Biochemist: The target is human Toll-like receptor 5 (TLR5): YKYDAYLCFSSKDFTWVQNALLKHLDTQYSDQNRFNLCFEERDFVPGENRIANIQDAIWNSRKIVCLVSRHFLRDGWCLEAFSYAQGRCLSDLNSALIMVVVGSLSQYQLMKHQSIRGFVQKQQYLRWPEDLQDVGWFLHKLSQQI

The starting nanobody, numbered sequentially, is: EVQLVESGGGLVQPGGSLRLSCAASGFTFSDYAMGWFRQAPGQEREFVALISWSGGRTDYSDSAKGRFTISRDNAKNTVYLQMNSLKPEDTGVYFCAAVEYIYDSSGTYDYWGQGTQVTVSS

This is the structural model for those sequences.
């Protein structure tokens, strides 16, 4: 694979993604970091069809990390990418799709979205912690799943 | 339009108490974590306290722990900082801030207030 993981997230969440995840996980942010990550703002080809870029990112990445926030759930491209990545996981029999819930989203709110409902029902997701003291533990746990 | 408006600052003697308030509008308050920061003249803004969107989790700087209490009232769209046992080193401008997702205490916040002055001197 070209990438260890593709990070799928709404552009409205980019500041959080950069400071919370990329600075700690991505080798281009620091040579002390572990993973070669892919994300739209850096790695997509300008002028190319957006769905083709998403599909290429999914197939060229060992893992797909979907950062499910309220902004993610309002973005049709993010939801389509989630559905496409699920199709790859079924083909591979390996869980390549990692779902991370971010923000004040209840299970009831998550269950309203058919695209993610299977993951939500099985509680097959990590939740970004509400407590700063747990951020380090979360990053370790996410790193183990990548 | 997002607004964060601090109030309750003032002049107080060492050992005294103040209660700061921050009224929020223009966003869904219960979706945001809230923080208090302070800045002394010629110094960088520093973290004081943080409360999660539900109010179930709080964090404090070492200098605030045990003396300050952050709380929130989601029905009133207001966050509070109760400051007890005030010291001269607590002097500064206190800012309210809002962020959707907590990642560290010194991180970038989405919205900032204009600040309220707290002065602790004899």

Structural biologist: Every structure and effect discussed here comes from computational prediction rather than measurement.

Biochemist: The first candidate has p.Asp31Trp and p.Tyr103Met. Binder Asp31 forms a salt bridge with target Arg70 and a hydrogen bond with Ser104; binder Tyr103 lies against target Trp16, Asn19 and Ala20, hydrogen-bonding to Asn19. Do the replacements help or hurt?

Structural biologist: Neither, by prediction, so the start remains the running best. Trp31 touches Arg70 and Met103 touches Trp16 and Asn19, but those polar bonds disappear. Gains elsewhere, including a salt bridge from binder Arg57 to target Asp134, may compensate.

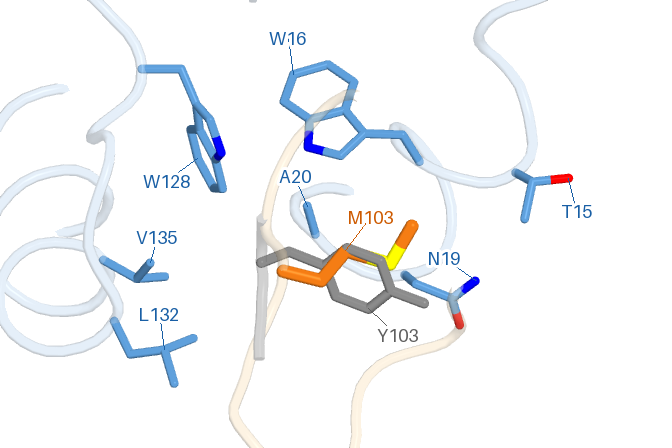
Replacement p.Tyr103Met, old side chain gray and new orange, with target residues including Trp16, Asn19 and Ala20 in blue. Throughout, dashed lines are the polar contacts of just the one model drawn; a bond that most other predictions lack is treated as absent in the text.

Biochemist: Next are p.Arg57Ser and p.Tyr109Phe. Arg57, in CDR2, touches target Glu130 and pairs with Asp131; Tyr109 has no lasting contact. Where does this candidate land?

Structural biologist: Above the running best in predicted binding, so both carry forward. Ser57 touches Asp131 without the salt bridge, and binder Leu50 leaves target Leu132. These contacts don't explain the gain.

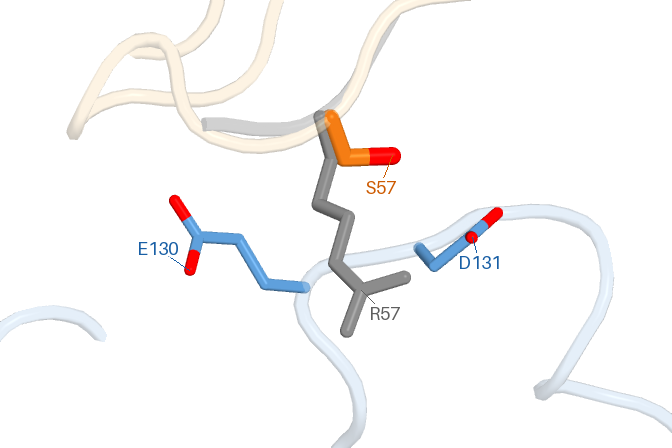
Replacement p.Arg57Ser beside target Glu130 and Asp131.

Biochemist: Now p.Tyr103Leu removes the ring beside target Trp16, Asn19 and Ala20, while p.Phe109Tyr reverts a noncontacting position. Is this a better binder?

Structural biologist: No, it is predicted to be poorer. Leu103 keeps Trp16 and Ala20 but loses Asn19, which both tyrosine and methionine reach. That loss may matter, though position 109 changes too.

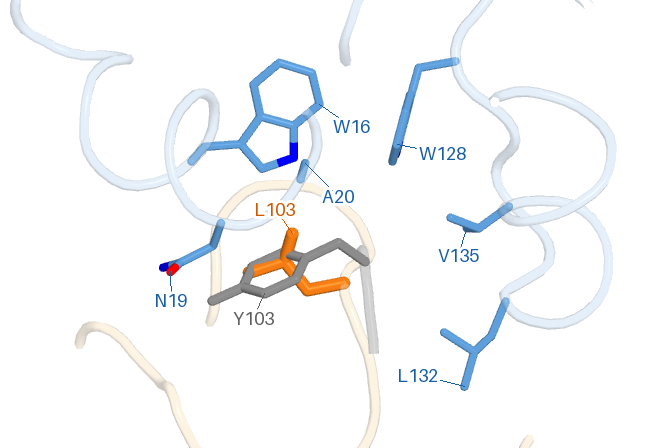
Replacement p.Tyr103Leu near target Trp16, Asn19 and Ala20.

Biochemist: With p.Phe27Arg and p.Phe109Tyr, neither old residue consistently meets the target. Do they make binding less effective?

Structural biologist: No, it is modelled as equally effective, and neither is kept. The new side chains also stay off the target, which probably explains the tie.

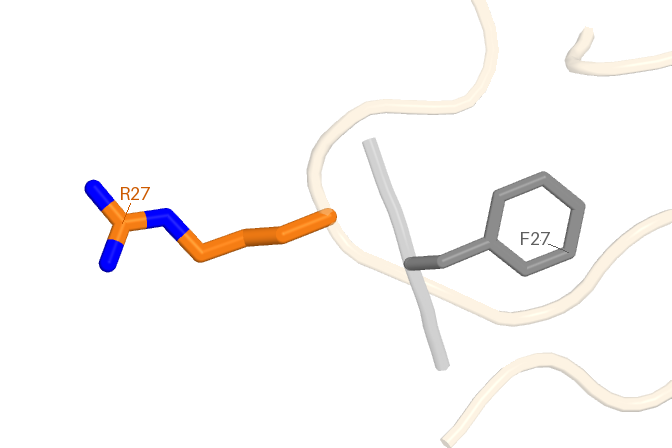
Replacement p.Phe27Arg, with the old binder overlaid on the new pose and no target residue close enough to draw.

Biochemist: Take p.Asp104Gly with p.Phe109Tyr. Asp104, in CDR3, only grazes target Leu132, and Phe109 has no regular partner. Help or harm?

Structural biologist: A large predicted harm. The binder cannot be placed reliably, so there are no new contacts to interpret. Perhaps aspartate supports a loop shape that flexible glycine cannot hold.

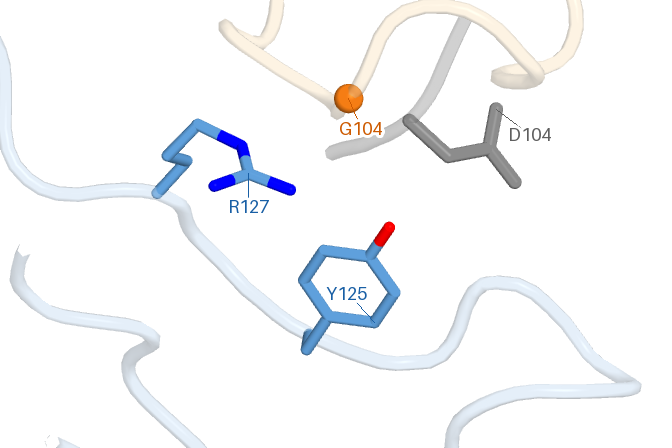
Replacement p.Asp104Gly, with the old binder overlaid on the new pose, near target Tyr125 and Arg127.

Biochemist: Then come p.Thr108Glu and p.Phe109Tyr. Thr108 just brushes target Asn19, while Phe109 stays clear. Where does this pair stand?

Structural biologist: It is predicted to bind better and becomes the running best. Glu108 rests against target Thr15, and binder Leu50 regains target Leu132. Reaching the helix at Thr15 may help, although the effect of the noncontacting Tyr109 isn't separated out.

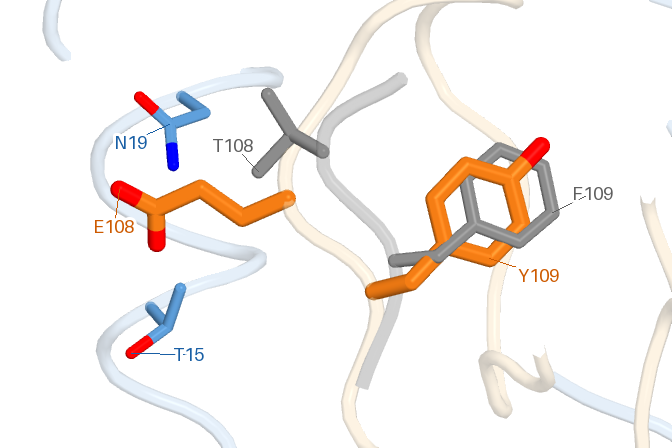
Replacements p.Thr108Glu and p.Phe109Tyr with target Thr15 and Asn19.

Biochemist: Consider p.Trp53Tyr and p.Glu108Thr. Trp53 lies against target Ser104 and Glu130, and Glu108 against target Thr15. Is this version better?

Structural biologist: No, the predictions are on par, so the running best stays. Tyr53 and Thr108 keep those same partners, suggesting that a smaller aromatic ring can cover these target loops.

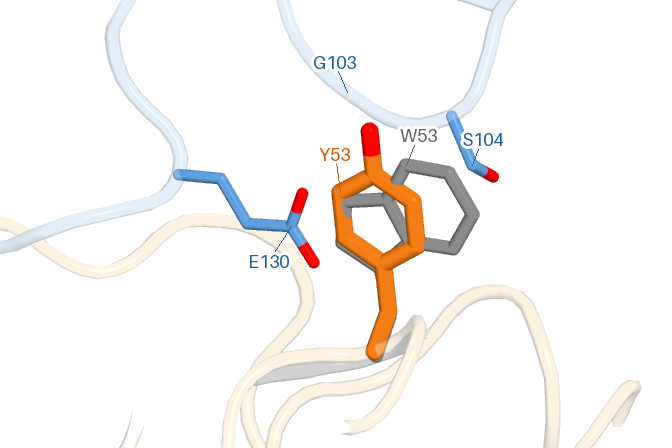
Replacement p.Trp53Tyr beside target Gly103, Ser104 and Glu130.

Biochemist: What about p.Asp104Pro with p.Glu108Thr, where the old residues skim target Leu132 and touch Thr15, respectively? Is binding less effective?

Structural biologist: Yes, it is expected to weaken. Pro104 meets target Leu132 and Thr108 meets target Trp16 and Asn19, but binder Tyr103 loses its Trp16 contact and Asn19 hydrogen bond. Proline's constrained backbone may distort CDR3.

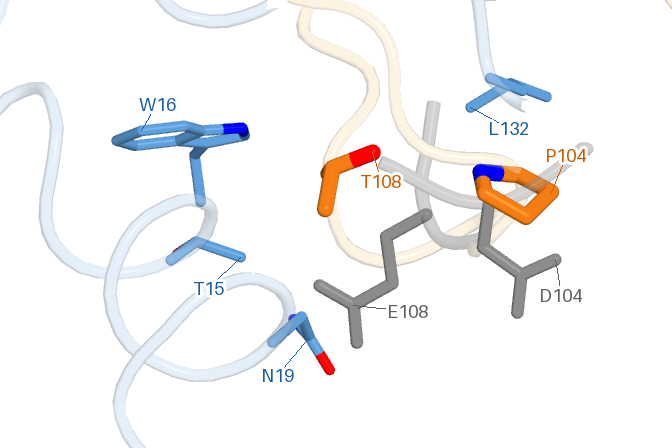
Replacements p.Glu108Thr and p.Asp104Pro with target Thr15, Trp16, Asn19 and Leu132.

Biochemist: Another candidate combines p.Asp104Pro, p.Ser105Thr and p.Gly107Ser. Asp104 and Ser105 hardly reach target Leu132, and Gly107 has no stable contact. Does this help or hurt?

Structural biologist: It hurts predicted binding greatly. Pro104 now meets target His24 and Val135, while Thr105 and Ser107 find no partner. Binder Ser54 loses its backbone hydrogen bond to target Glu130, Tyr103 its bond to target Asn19, and Glu108 its contact with target Thr15. A reshaped loop may be disturbing the wider interface.

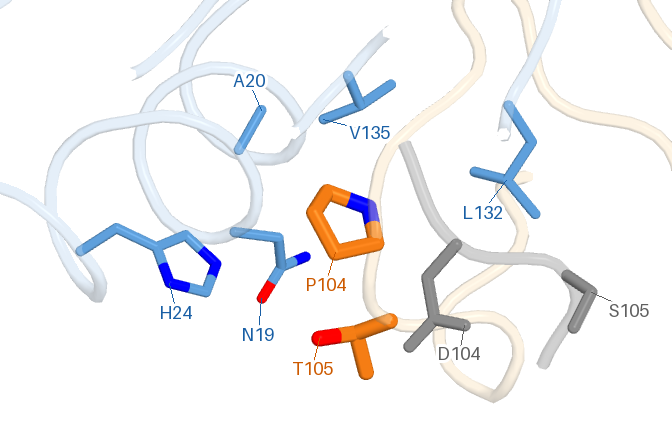
Replacements p.Asp104Pro and p.Ser105Thr near target His24, Leu132 and Val135.

Biochemist: Next, p.Glu100Gln and p.Glu108Thr. Glu100 forms a salt bridge with target Arg70 and a hydrogen bond with His71, but sits near the target's negative Asp13. Glu108 touches target Thr15. Where does this land?

Structural biologist: Far below the running best, as computed. Gln100 only brushes target Trp16 and His71, and Thr108 target Thr15 and Asn19. Since p.Glu108Thr also appears in a tied candidate, the lost salt bridge is the likelier cause, apparently outweighing any relief from repulsion.

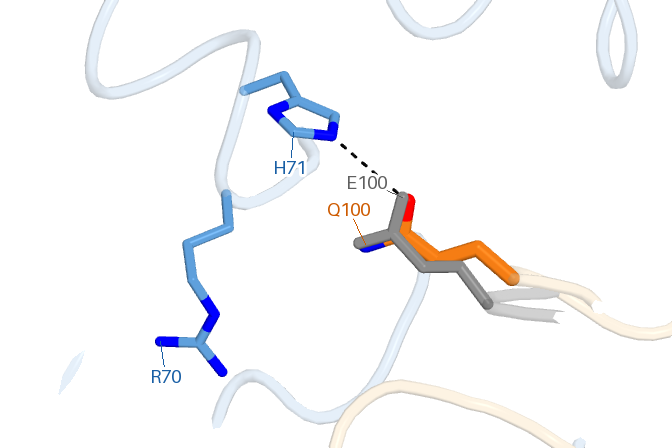
Replacement p.Glu100Gln beside target Arg70 and His71.

Biochemist: With p.Ala33Tyr and p.Ser105Ala, the old CDR1 alanine has no lasting contact, and the serine grazes target Leu132. Is this a better binder?

Structural biologist: Yes, it is predicted to be, and both carry forward. Tyr33 lies against target Glu130 and hydrogen-bonds to its backbone, while Ala105 still grazes Leu132. Binder Trp53 and Tyr101 gain packing, though hydrogen bonds to target His71 and Asn19 disappear. Tyrosine plausibly fills a gap, but neither replacement is tested alone.

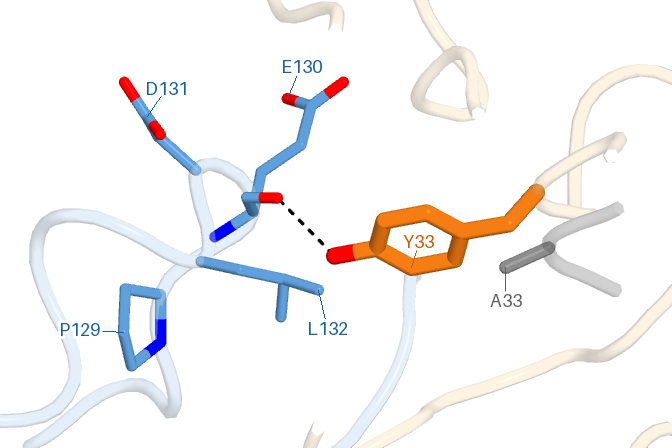
Replacement p.Ala33Tyr beside target Pro129, Glu130, Asp131 and Leu132.

Biochemist: Now p.Tyr33Ala, p.Ser106Thr and p.Glu108Thr. Tyr33 holds target Glu130, Ser106 has no partner, and Glu108 now only skims target Thr15. Do they make binding less effective?

Structural biologist: Yes, by prediction. None of the new residues keeps a target contact. The hydrogen bonds to target His71 and Asn19 return without rescuing the candidate, which supports a role for Tyr33 without isolating it.

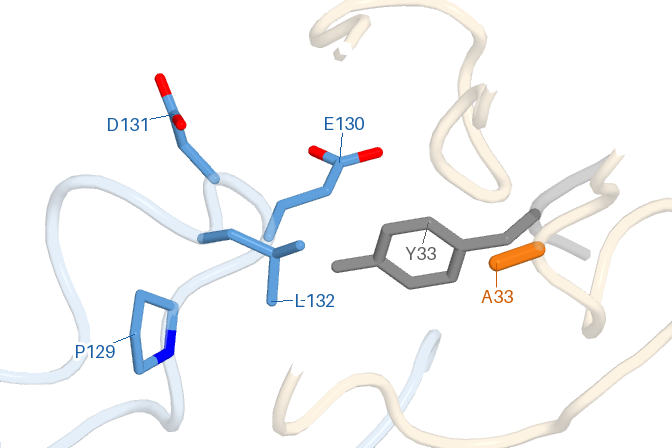
Replacement p.Tyr33Ala beside target Pro129, Glu130, Asp131 and Leu132.

Biochemist: Take p.Ala105Arg, p.Ser106Glu and p.Gly107Gln. Of the old residues, only Ala105 even brushes the target, at Leu132. Help or harm?

Structural biologist: Neither is predicted, so none is kept. Arg105 still only brushes Leu132, and the others stay clear. Binder Tyr101 trades target Asp13 for the backbone of Arg70. This stretch probably tolerates larger polar residues because it hardly meets the target.

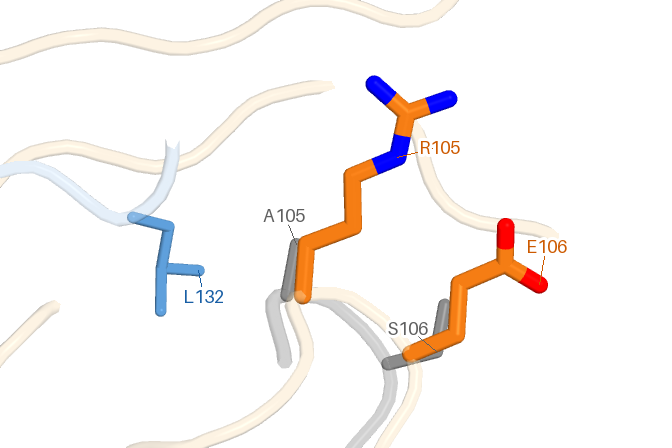
Replacements p.Ala105Arg and p.Ser106Glu with target Leu132.

Biochemist: Then p.Asp59Leu and p.Ile102Met. Asp59 has no regular partner; Ile102 touches target Leu132 and makes a backbone hydrogen bond to target Trp128. Where does this candidate stand?

Structural biologist: On par in predicted binding, so the running best stays. Leu59 adds contact with target Leu132 and Gln133 without evident benefit. Met102 preserves both interactions, probably because it is also hydrophobic and the backbone bond needs no particular side chain.

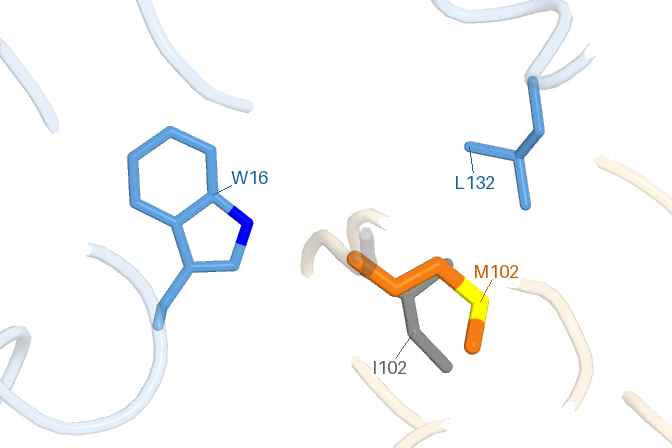
Replacement p.Ile102Met near target Trp16 and Leu132.

Biochemist: Which design is best overall?

Structural biologist: The one carrying p.Ala33Tyr, p.Arg57Ser, p.Ser105Ala and p.Thr108Glu, predicted to bind far better than the start: EVQLVESGGGLVQPGGSLRLSCAASGFTFSDYYMGWFRQAPGQEREFVALISWSGGSTDYSDSAKGRFTISRDNAKNTVYLQMNSLKPEDTGVYFCAAVEYIYDASGEYDYWGQGTQVTVSS

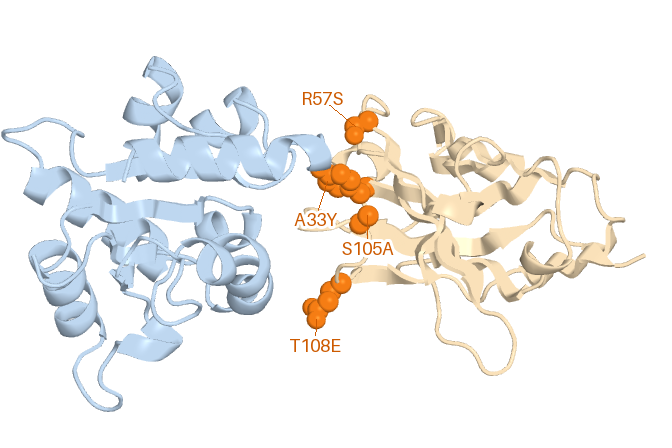
The final complex, target pale blue and binder pale orange, with side chains that differ from the start as orange spheres.

Biochemist: What does this target want from a binder?

Structural biologist: The predictions favor surrounding target Glu130 with small hydrogen-bonding residues, Ser52 and Ser54, and aromatics, Tyr33 and tryptophan or tyrosine at 53. Hydrophobic Leu50 and isoleucine or methionine at 102 cover target Leu132. Binder Tyr101 and Tyr103 lie along the target helix around Trp16. Target Arg70 favors an acidic partner at binder position 100, while the binder's Asp31 seems more dispensable.

Binder positions 105 to 107 appear tolerant. The predictions argue against neutralizing Glu100, shrinking Tyr33, or placing leucine at 103 or glycine or proline at 104, although each comes with other replacements. Asp104 suggests that a binder residue can matter even when it scarcely meets the target.